Engineer: The target is an MmcQ/YjbR family DNA-binding protein from Enterobacterales: MTNSDLLTYCMSKPGAEQSVHSDWKATQIKSNGVLFAMVHEVKGRPAVSLKSTPALAELLREEHNDIFPSQHLNKSHWSTLYLDGSLKDSQIYYLVDASFDQIATVK

The starting design is an 83-residue minibinder: SERERRVLRRVLRDVEDFRESVRETWEEVVEKAREIIEEAERGGSALEAVRRIIELVKFFVELVMEGLEASIKDLKDRRRELQ

Folding the sequences together gives this model.
């Protein structure tokens, strides 16, 4: 999955707004001012940081070597995953949905 | 109790982890700012360099604010475990 594919999917979420931060090689995606995704690079590889409960984050990290604690965000609630690793596109989309659902009051 | 000591050790670890995350991220801010200034000194625009550094620091502030809000939520969870 490419950064562009992921950005397009994140931007499909209700109220999504992005801000590009070129000097950070990062794009933040917020819904109604609340961050739910950050598309960036880790060790030169495309990655996304997503929010989850601490319990889910621990499960995900145990199941997937490509999921690890966020470097820049709260490590208990934010996990980073490589977009070019072993995760399937459907798994990445599911995790984006989970992050959005956690921060959104969508009804 | 041993349970209470375990909770407090987790609180300390979480606070220390966040402090380290902020420290590391600020080091990135400084390094990126140095690079921007060096570009400006080699014939770039001083005005544009300052504008880029402002945005660099704004991004850092947003990261810290998100981390603080999450840390407060974690601390409230630890308080609930002790009640």
């Amino acid at each position: 999955m490419t950064n562009s594919d992921l950005l397009t999917y994140c931007m499909s979420k209700p109220g999504a707004e992005q801000s590009v931060h070129s000097d950070w090689k990062a794009t933040q995606i917020k819904s109604n001012g609340v961050l739910f995704a950050m598309v960036h690079e880790v060790k030169g590889r495309p990655a996304v940081s997503l929010k989850s409960t601490p319990a889910l984050a621990e499960l995900l990290r145990e199941e997937h070597n490509d999921i690890f604690p966020s470097q820049h965000l709260n490590k208990s609630h934010w996990s980073t995953l490589y977009l070019d690793g072993s995760l399937k596109d459907s798994q990445i989309y599911y995790l984006v949905d989970a992050s959005f659902d956690q921060i959104a009051t969508v009804k | 109790s041993e349970r209470e000591r375990r909770v407090l050790r987790r609180v300390l670890r979480d606070v220390e982890d966040f402090r380290e995350s902020v420290r590391e991220t600020w080091e990135e801010v400084v390094e990126k700012a140095r690079e921007i200034i060096e570009e400006a000194e080699r014939g770039g625009s001083a005005l544009e360099a300052v504008r880029r550094i402002i945005e660099l620091v704004k991004f850092f502030v947003e990261l810290v604010m998100e981390g603080l809000e999450a840390s407060i939520k974690d601390l409230k969870d630890r308080r609930r475990e002790l009640q």

How does it sit?

Analyst: Every structure and outcome here is computed, with no experimental measurement behind it. On binder helix 1, Thr25, Glu28, Val29 and Lys32 gather around target Trp24. On helix 2, Leu56 and Phe59 meet that same ring, while Leu63 lies against target Met38, His72 and Leu73. Binder Arg52, Glu62 and Glu66 form salt bridges with target Asp23, Lys30 and Lys51, respectively.

Engineer: With that as the parent sequence, is the binder improved by Arg52 to Glu, Phe59 to Arg and Ser71 to Leu?

Analyst: It appears not; predicted binding worsens sharply, and no reliable pose emerges. Glu52 would face the like charge of target Asp23, and Arg59 would put a charge where a ring packed. Either could contribute.

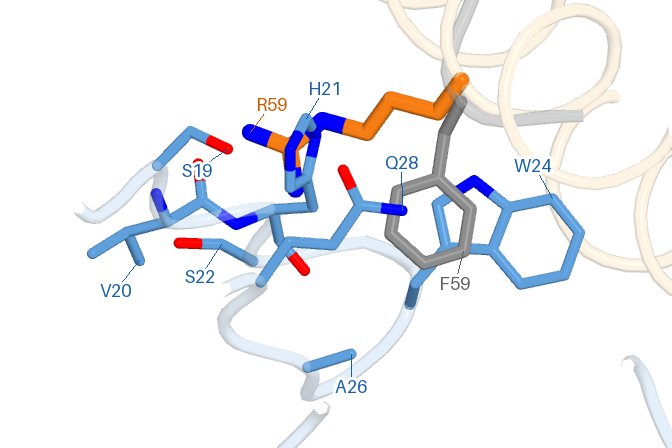
Phe59 to Arg, overlaid on the parent pose, with the old side chain gray, the new orange, and target residues including His21, Trp24 and Gln28 blue. Dashes in these pictures mark polar contacts in a single prediction; only those that persist from model to model count as bonds in the text.

Engineer: How would you classify the effect of Arg52 to Lys, Phe60 to Trp and Lys73 to Gln?

Analyst: Predicted binding decreases. Trp60 settles against target Trp24, but Lys52 only grazes target Asp23, and Gln73 loses target His77. Positive charge alone seems insufficient to keep the salt bridge.

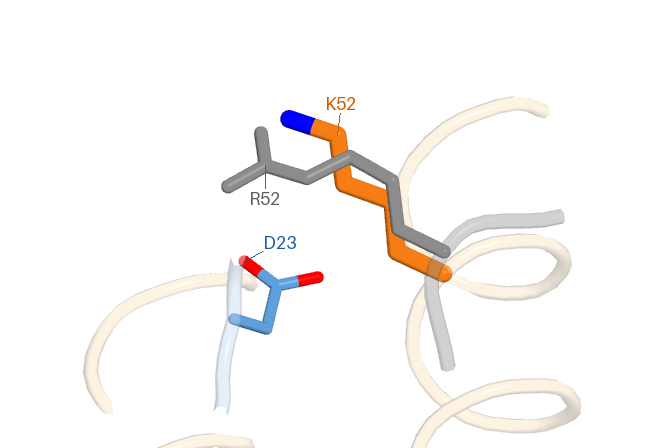
Arg52 to Lys beside target Asp23.

Engineer: Do Gly67 to Arg and Glu69 to Gln bring a gain in affinity?

Analyst: No, predicted affinity falls. Arg67 lies along target His72, Leu73 and Asn74, but binder Leu63 loses target Leu73, and binder Ser21 its hydrogen bond to target Gln71. The long arginine may crowd this loop. Position 69 has no lasting contact either way.

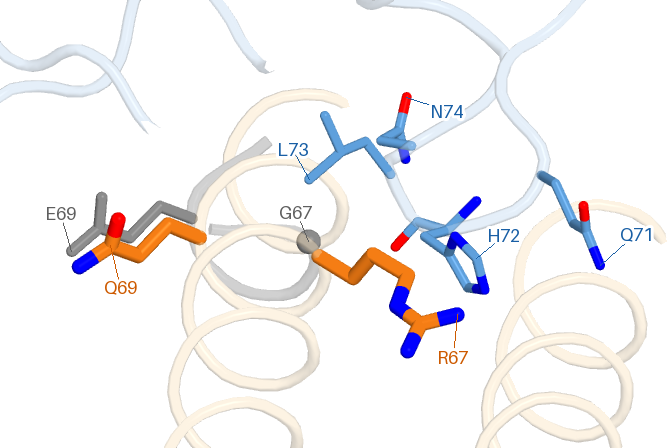
Gly67 to Arg and Glu69 to Gln, with target Gln71 through Asn74.

Engineer: How does a variant with Ile36 to Leu and Phe60 to Asn stack up against the parent sequence?

Analyst: Far behind in predicted binding, with no dependable pose. Both original residues only brush the target, so contacts don't explain it. Losing hydrophobic Phe60 might disturb the binder's own packing.

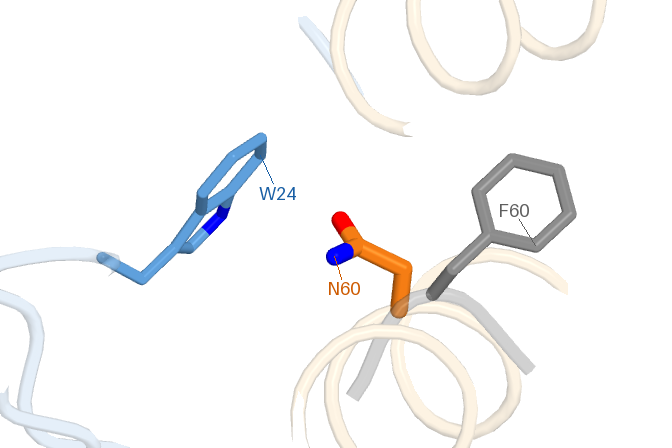
Phe60 to Asn near target Trp24.

Engineer: Is the binder improved by Glu28 to Arg, Leu63 to Lys and Ala70 to Leu?

Analyst: It appears not; modelled binding weakens. Lys63 hydrogen-bonds to target Gln28 but leaves target Met38 and His72, and Arg28 loses target Trp24 and Gln71. Leu70 keeps alanine's contact. A charge may suit the largely nonpolar patch under position 63 poorly.

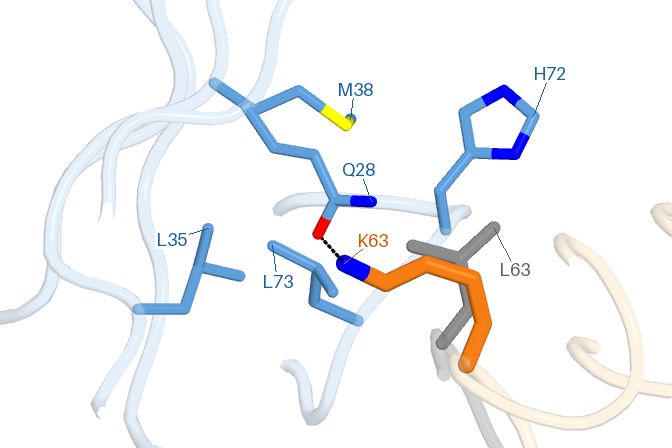
Leu63 to Lys among target Gln28, Met38, His72 and Leu73.

Engineer: Do Glu24 to Thr, Lys32 to Met and Phe59 to Ser leave binding increased, decreased or unchanged?

Analyst: Decreased, by prediction. Ser59 hydrogen-bonds to target His21 but gives up target Ala26 and Gln28, probably being too small to span that surface. Met32 lacks lysine's bond to the target Asp23 backbone, and Thr24 stays peripheral.

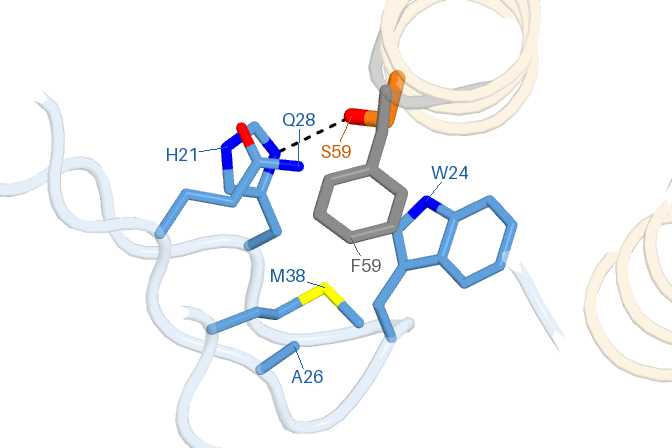
Phe59 to Ser with target His21, Trp24, Ala26 and Gln28.

Engineer: Is Asp17 to Glu with Phe59 to Leu a gain-of-affinity step?

Analyst: No, it reduces predicted affinity. Leu59 retains target His21, Trp24 and Gln28 but misses Ala26, while position 17 still skims target Lys75. So small a contact change leaves the cause uncertain.

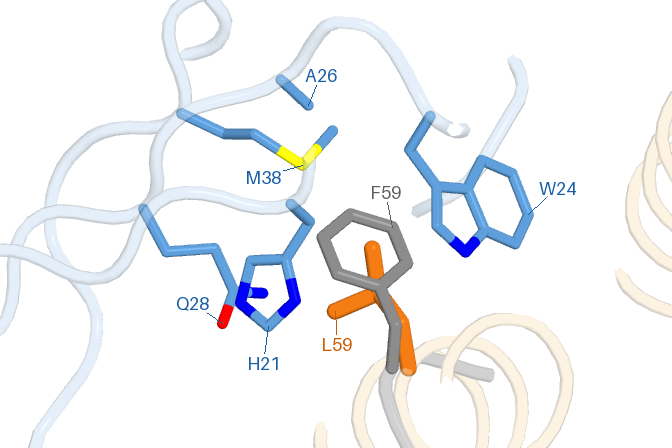
Phe59 to Leu with target His21, Trp24, Ala26 and Gln28.

Engineer: Where do Arg52 to Tyr, Phe59 to Val and Glu66 to Pro place the binder against the parent sequence?

Analyst: Far behind on predicted binding, without a trustworthy pose. The edits remove the charges paired with target Asp23 and Lys51 and shrink position 59. Proline probably also disrupts helix 2.

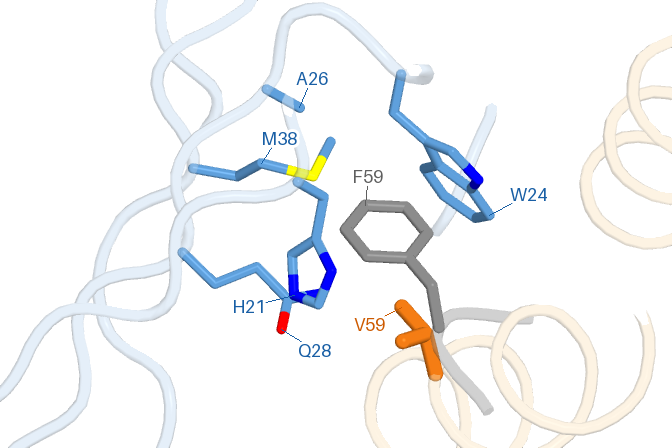
Phe59 to Val with target His21, Trp24 and Gln28.

Engineer: Do Phe59 to Arg and Ala70 to Ser improve the binder?

Analyst: Apparently not; predicted binding drops steeply, and the placement is uncertain. Arg59 again accompanies a large loss, suggesting that the surface around target Trp24 prefers a hydrophobic partner, though neither step isolates it.

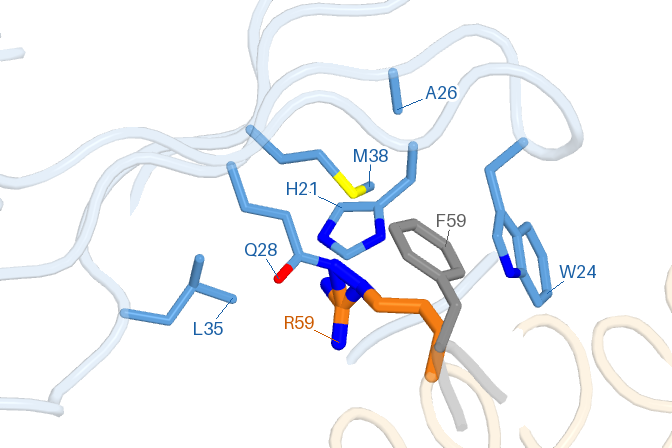
Phe59 to Arg with target His21, Trp24, Gln28 and Met38.

Engineer: Classify the effect of Arg52 to Phe, Lys73 to Ile and Asp74 to Thr.

Analyst: Predicted binding is greatly decreased, with no convincing pose. Phe52 cannot form a salt bridge with target Asp23, and the other edits replace partners of target Asn74 and His77. Both ends of the interface may loosen together.

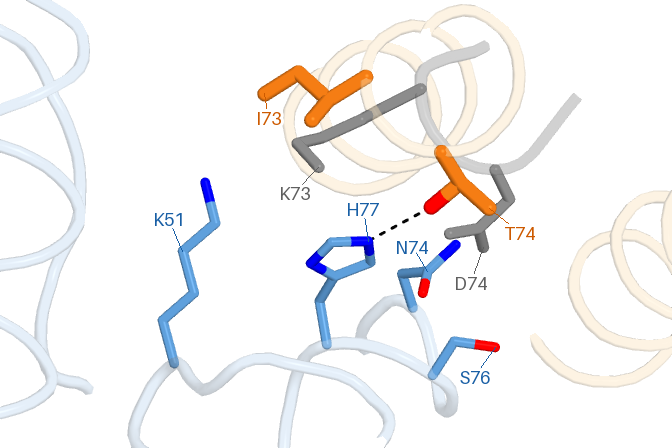
Asp74 to Thr and Lys73 to Ile near target Asn74, Ser76 and His77.

Engineer: Do Glu24 to Asn and Gly67 to Asn raise affinity?

Analyst: Yes, predicted affinity improves, and this becomes the parent sequence. Gly67 hardly reached the target, whereas Asn67 rests on target Leu73 and Asn74, plausibly filling a gap without arginine's bulk. Binder Glu66 trades its bond to target Trp78 for contact with target Leu35. Asn24 has no lasting contact, but the edits' effects aren't separated.

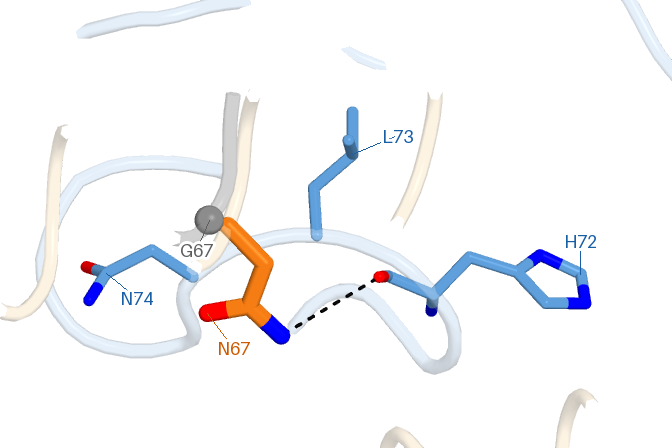
Gly67 to Asn beside target His72, Leu73 and Asn74.

Engineer: How does adding Ser21 to Thr, Ala70 to Asn and Asp74 to Asn compare with that parent sequence?

Analyst: It comes out ahead in predicted binding, and all three edits carry forward. Asn70 adds contact with target His77 and a hydrogen bond to target Trp78. Thr21 swaps bonds to the target backbone for packing against target His72. Binder Asn74 keeps its bond to target His77 but releases target Asn74, which now bonds to binder Asn67. Amides both donate and accept hydrogen bonds, which may suit this polar loop.

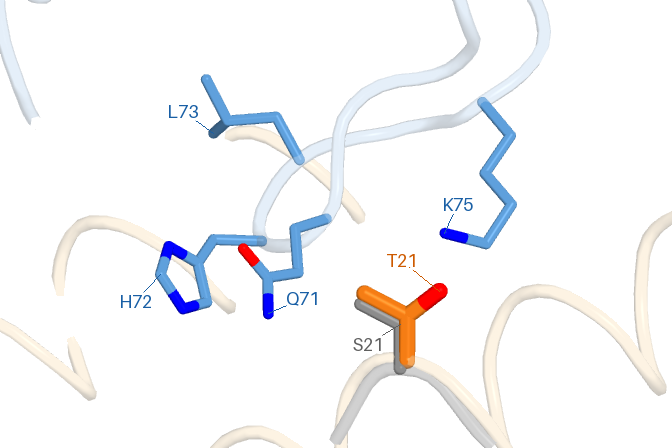
Ser21 to Thr near target Gln71, His72, Leu73 and Lys75.

Engineer: Is this binder improved by Glu62 to Lys, Asn70 to Ala and Asp77 to Glu?

Analyst: It appears not; predicted binding is much worse. Reversing the charge at 62 breaks the salt bridge to target Lys30. Ala70 loses the bond to target Trp78, and binder Glu66 lets go of target Lys51 and Trp78, suggesting an interdependent polar network. Binder position 77 remains unengaged.

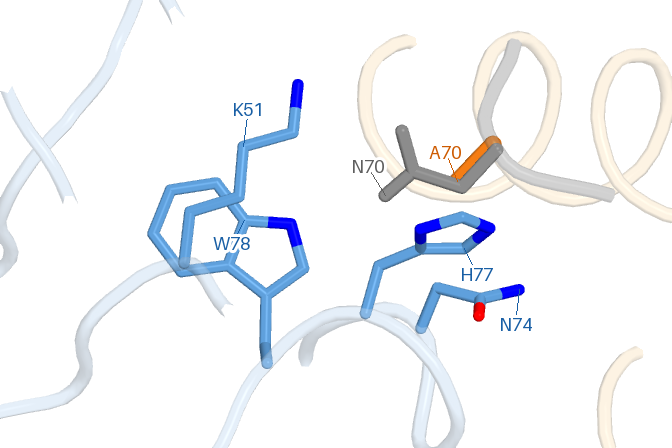
Asn70 to Ala with target Lys51, Asn74, His77 and Trp78.

Engineer: How do you classify Thr25 to Asp, Glu28 to Thr and Asn74 to Gln?

Analyst: As a large decrease in predicted binding. Asp25 trades packing against target Trp24 and His72 for a bond to the latter, while Thr28 shifts from that histidine to the tryptophan. Gln74 bonds to target Asn74 and Ser76 instead of His77. The new bonds apparently don't repay the losses.

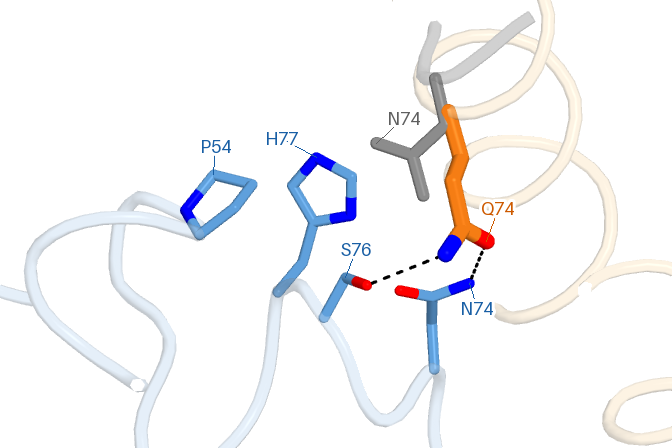
Binder Asn74 to Gln with target Asn74, Ser76 and His77.

Engineer: Is affinity gained with Phe59 to Tyr, Phe60 to Val and Ser71 to Ala?

Analyst: No, predicted affinity declines. Tyr59 additionally reaches target Ala26 and Met38, and Val60 meets target Trp24. However, binder Thr25 loses that tryptophan and Ala71 lacks serine's hydrogen bond to target Asn74, which may outweigh the gains.

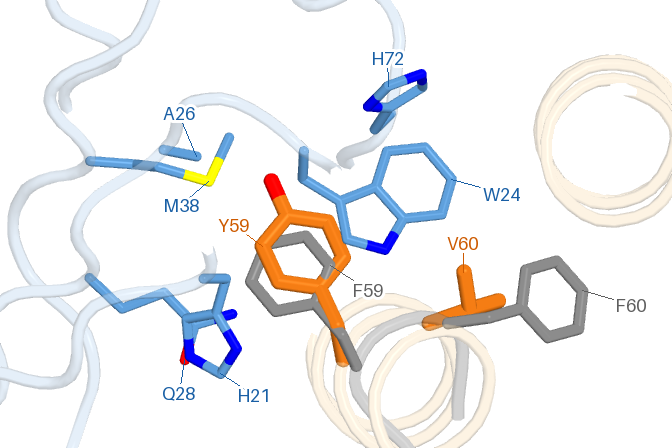
Phe59 to Tyr and Phe60 to Val with target His21, Trp24, Ala26 and Met38.

Engineer: How does Glu28 to Tyr with Asn74 to Thr stack up against the parent sequence?

Analyst: Far behind in modelled binding. Thr74 still bonds to target His77. Tyr28 engages target Trp24 but drops the bond to target His72. Binder Lys32 leaves target Asp23 and Trp24 and sits near the like charge of target Lys25, perhaps displaced by the bulky ring.

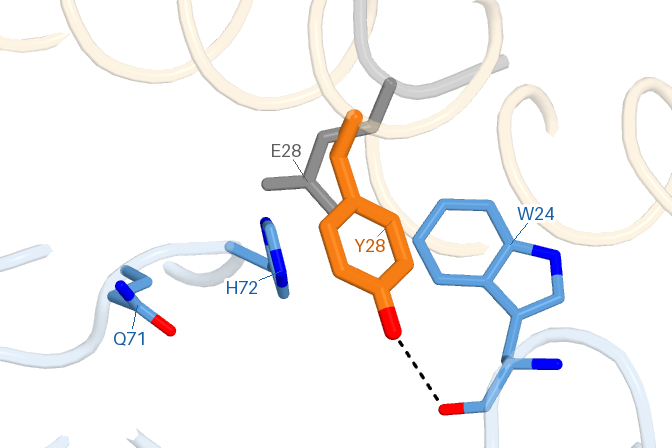
Glu28 to Tyr with target Trp24, Gln71 and His72.

Engineer: Is the binder improved by Thr21 to Ser and Phe59 to Leu?

Analyst: It appears not; predicted binding is about level, so the parent sequence stays. Ser21 adds hydrogen bonds to target Leu73 and Lys75, while Leu59 loses target Gln28, and binder Lys32 and Leu56 lose hydrogen bonds. Gains and losses may cancel.

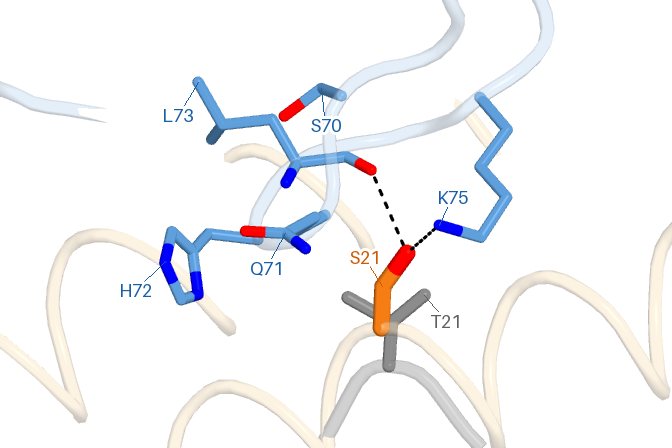
Thr21 to Ser near target His72, Leu73 and Lys75.

Engineer: Which design is best overall?

Analyst: The one combining Ser21 to Thr, Glu24 to Asn, Gly67 to Asn, Ala70 to Asn and Asp74 to Asn. Its interface is confidently modelled, and its predicted binding is far better than the starting design's: SERERRVLRRVLRDVEDFRETVRNTWEEVVEKAREIIEEAERGGSALEAVRRIIELVKFFVELVMENLENSIKNLKDRRRELQ

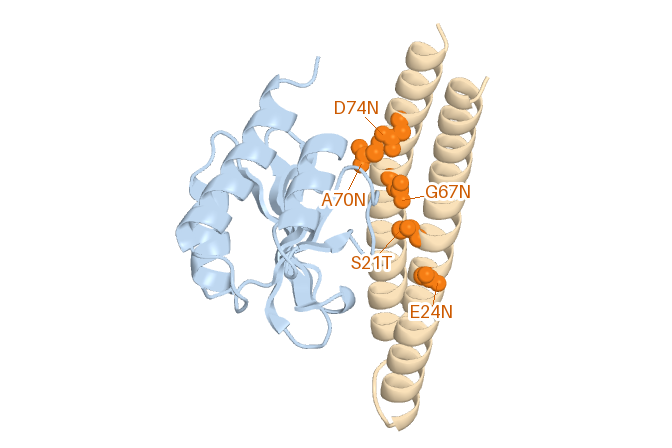
The final complex, with the target pale blue, the binder pale orange and side chains changed from the start as orange spheres.

Engineer: What does this target want from a binder?

Analyst: The predictions favor a hydrophobic centre, with binder Val29, Leu56 and Phe59 around target Trp24, and Leu63 against target His72 and Leu73. Binder Thr21, Thr25 and Glu28 also cover that histidine, and Lys32 holds the target Asp23 backbone. Complementary charges flank the centre: binder Arg52, Glu62 and Glu66 opposite target Asp23, Lys30 and Lys51. Along target Asn74 through Trp78, they favor compact hydrogen-bonding partners, namely binder Asn67, Asn70, Ser71 and Asn74.

They disfavor variants that break those salt bridges, put charged or small residues at binder position 59, charge at 63, bulk at 28 or proline in helix 2, or replace Phe60. Leu59 is tolerated in one combination. Because every step combines edits, these preferences remain inferences.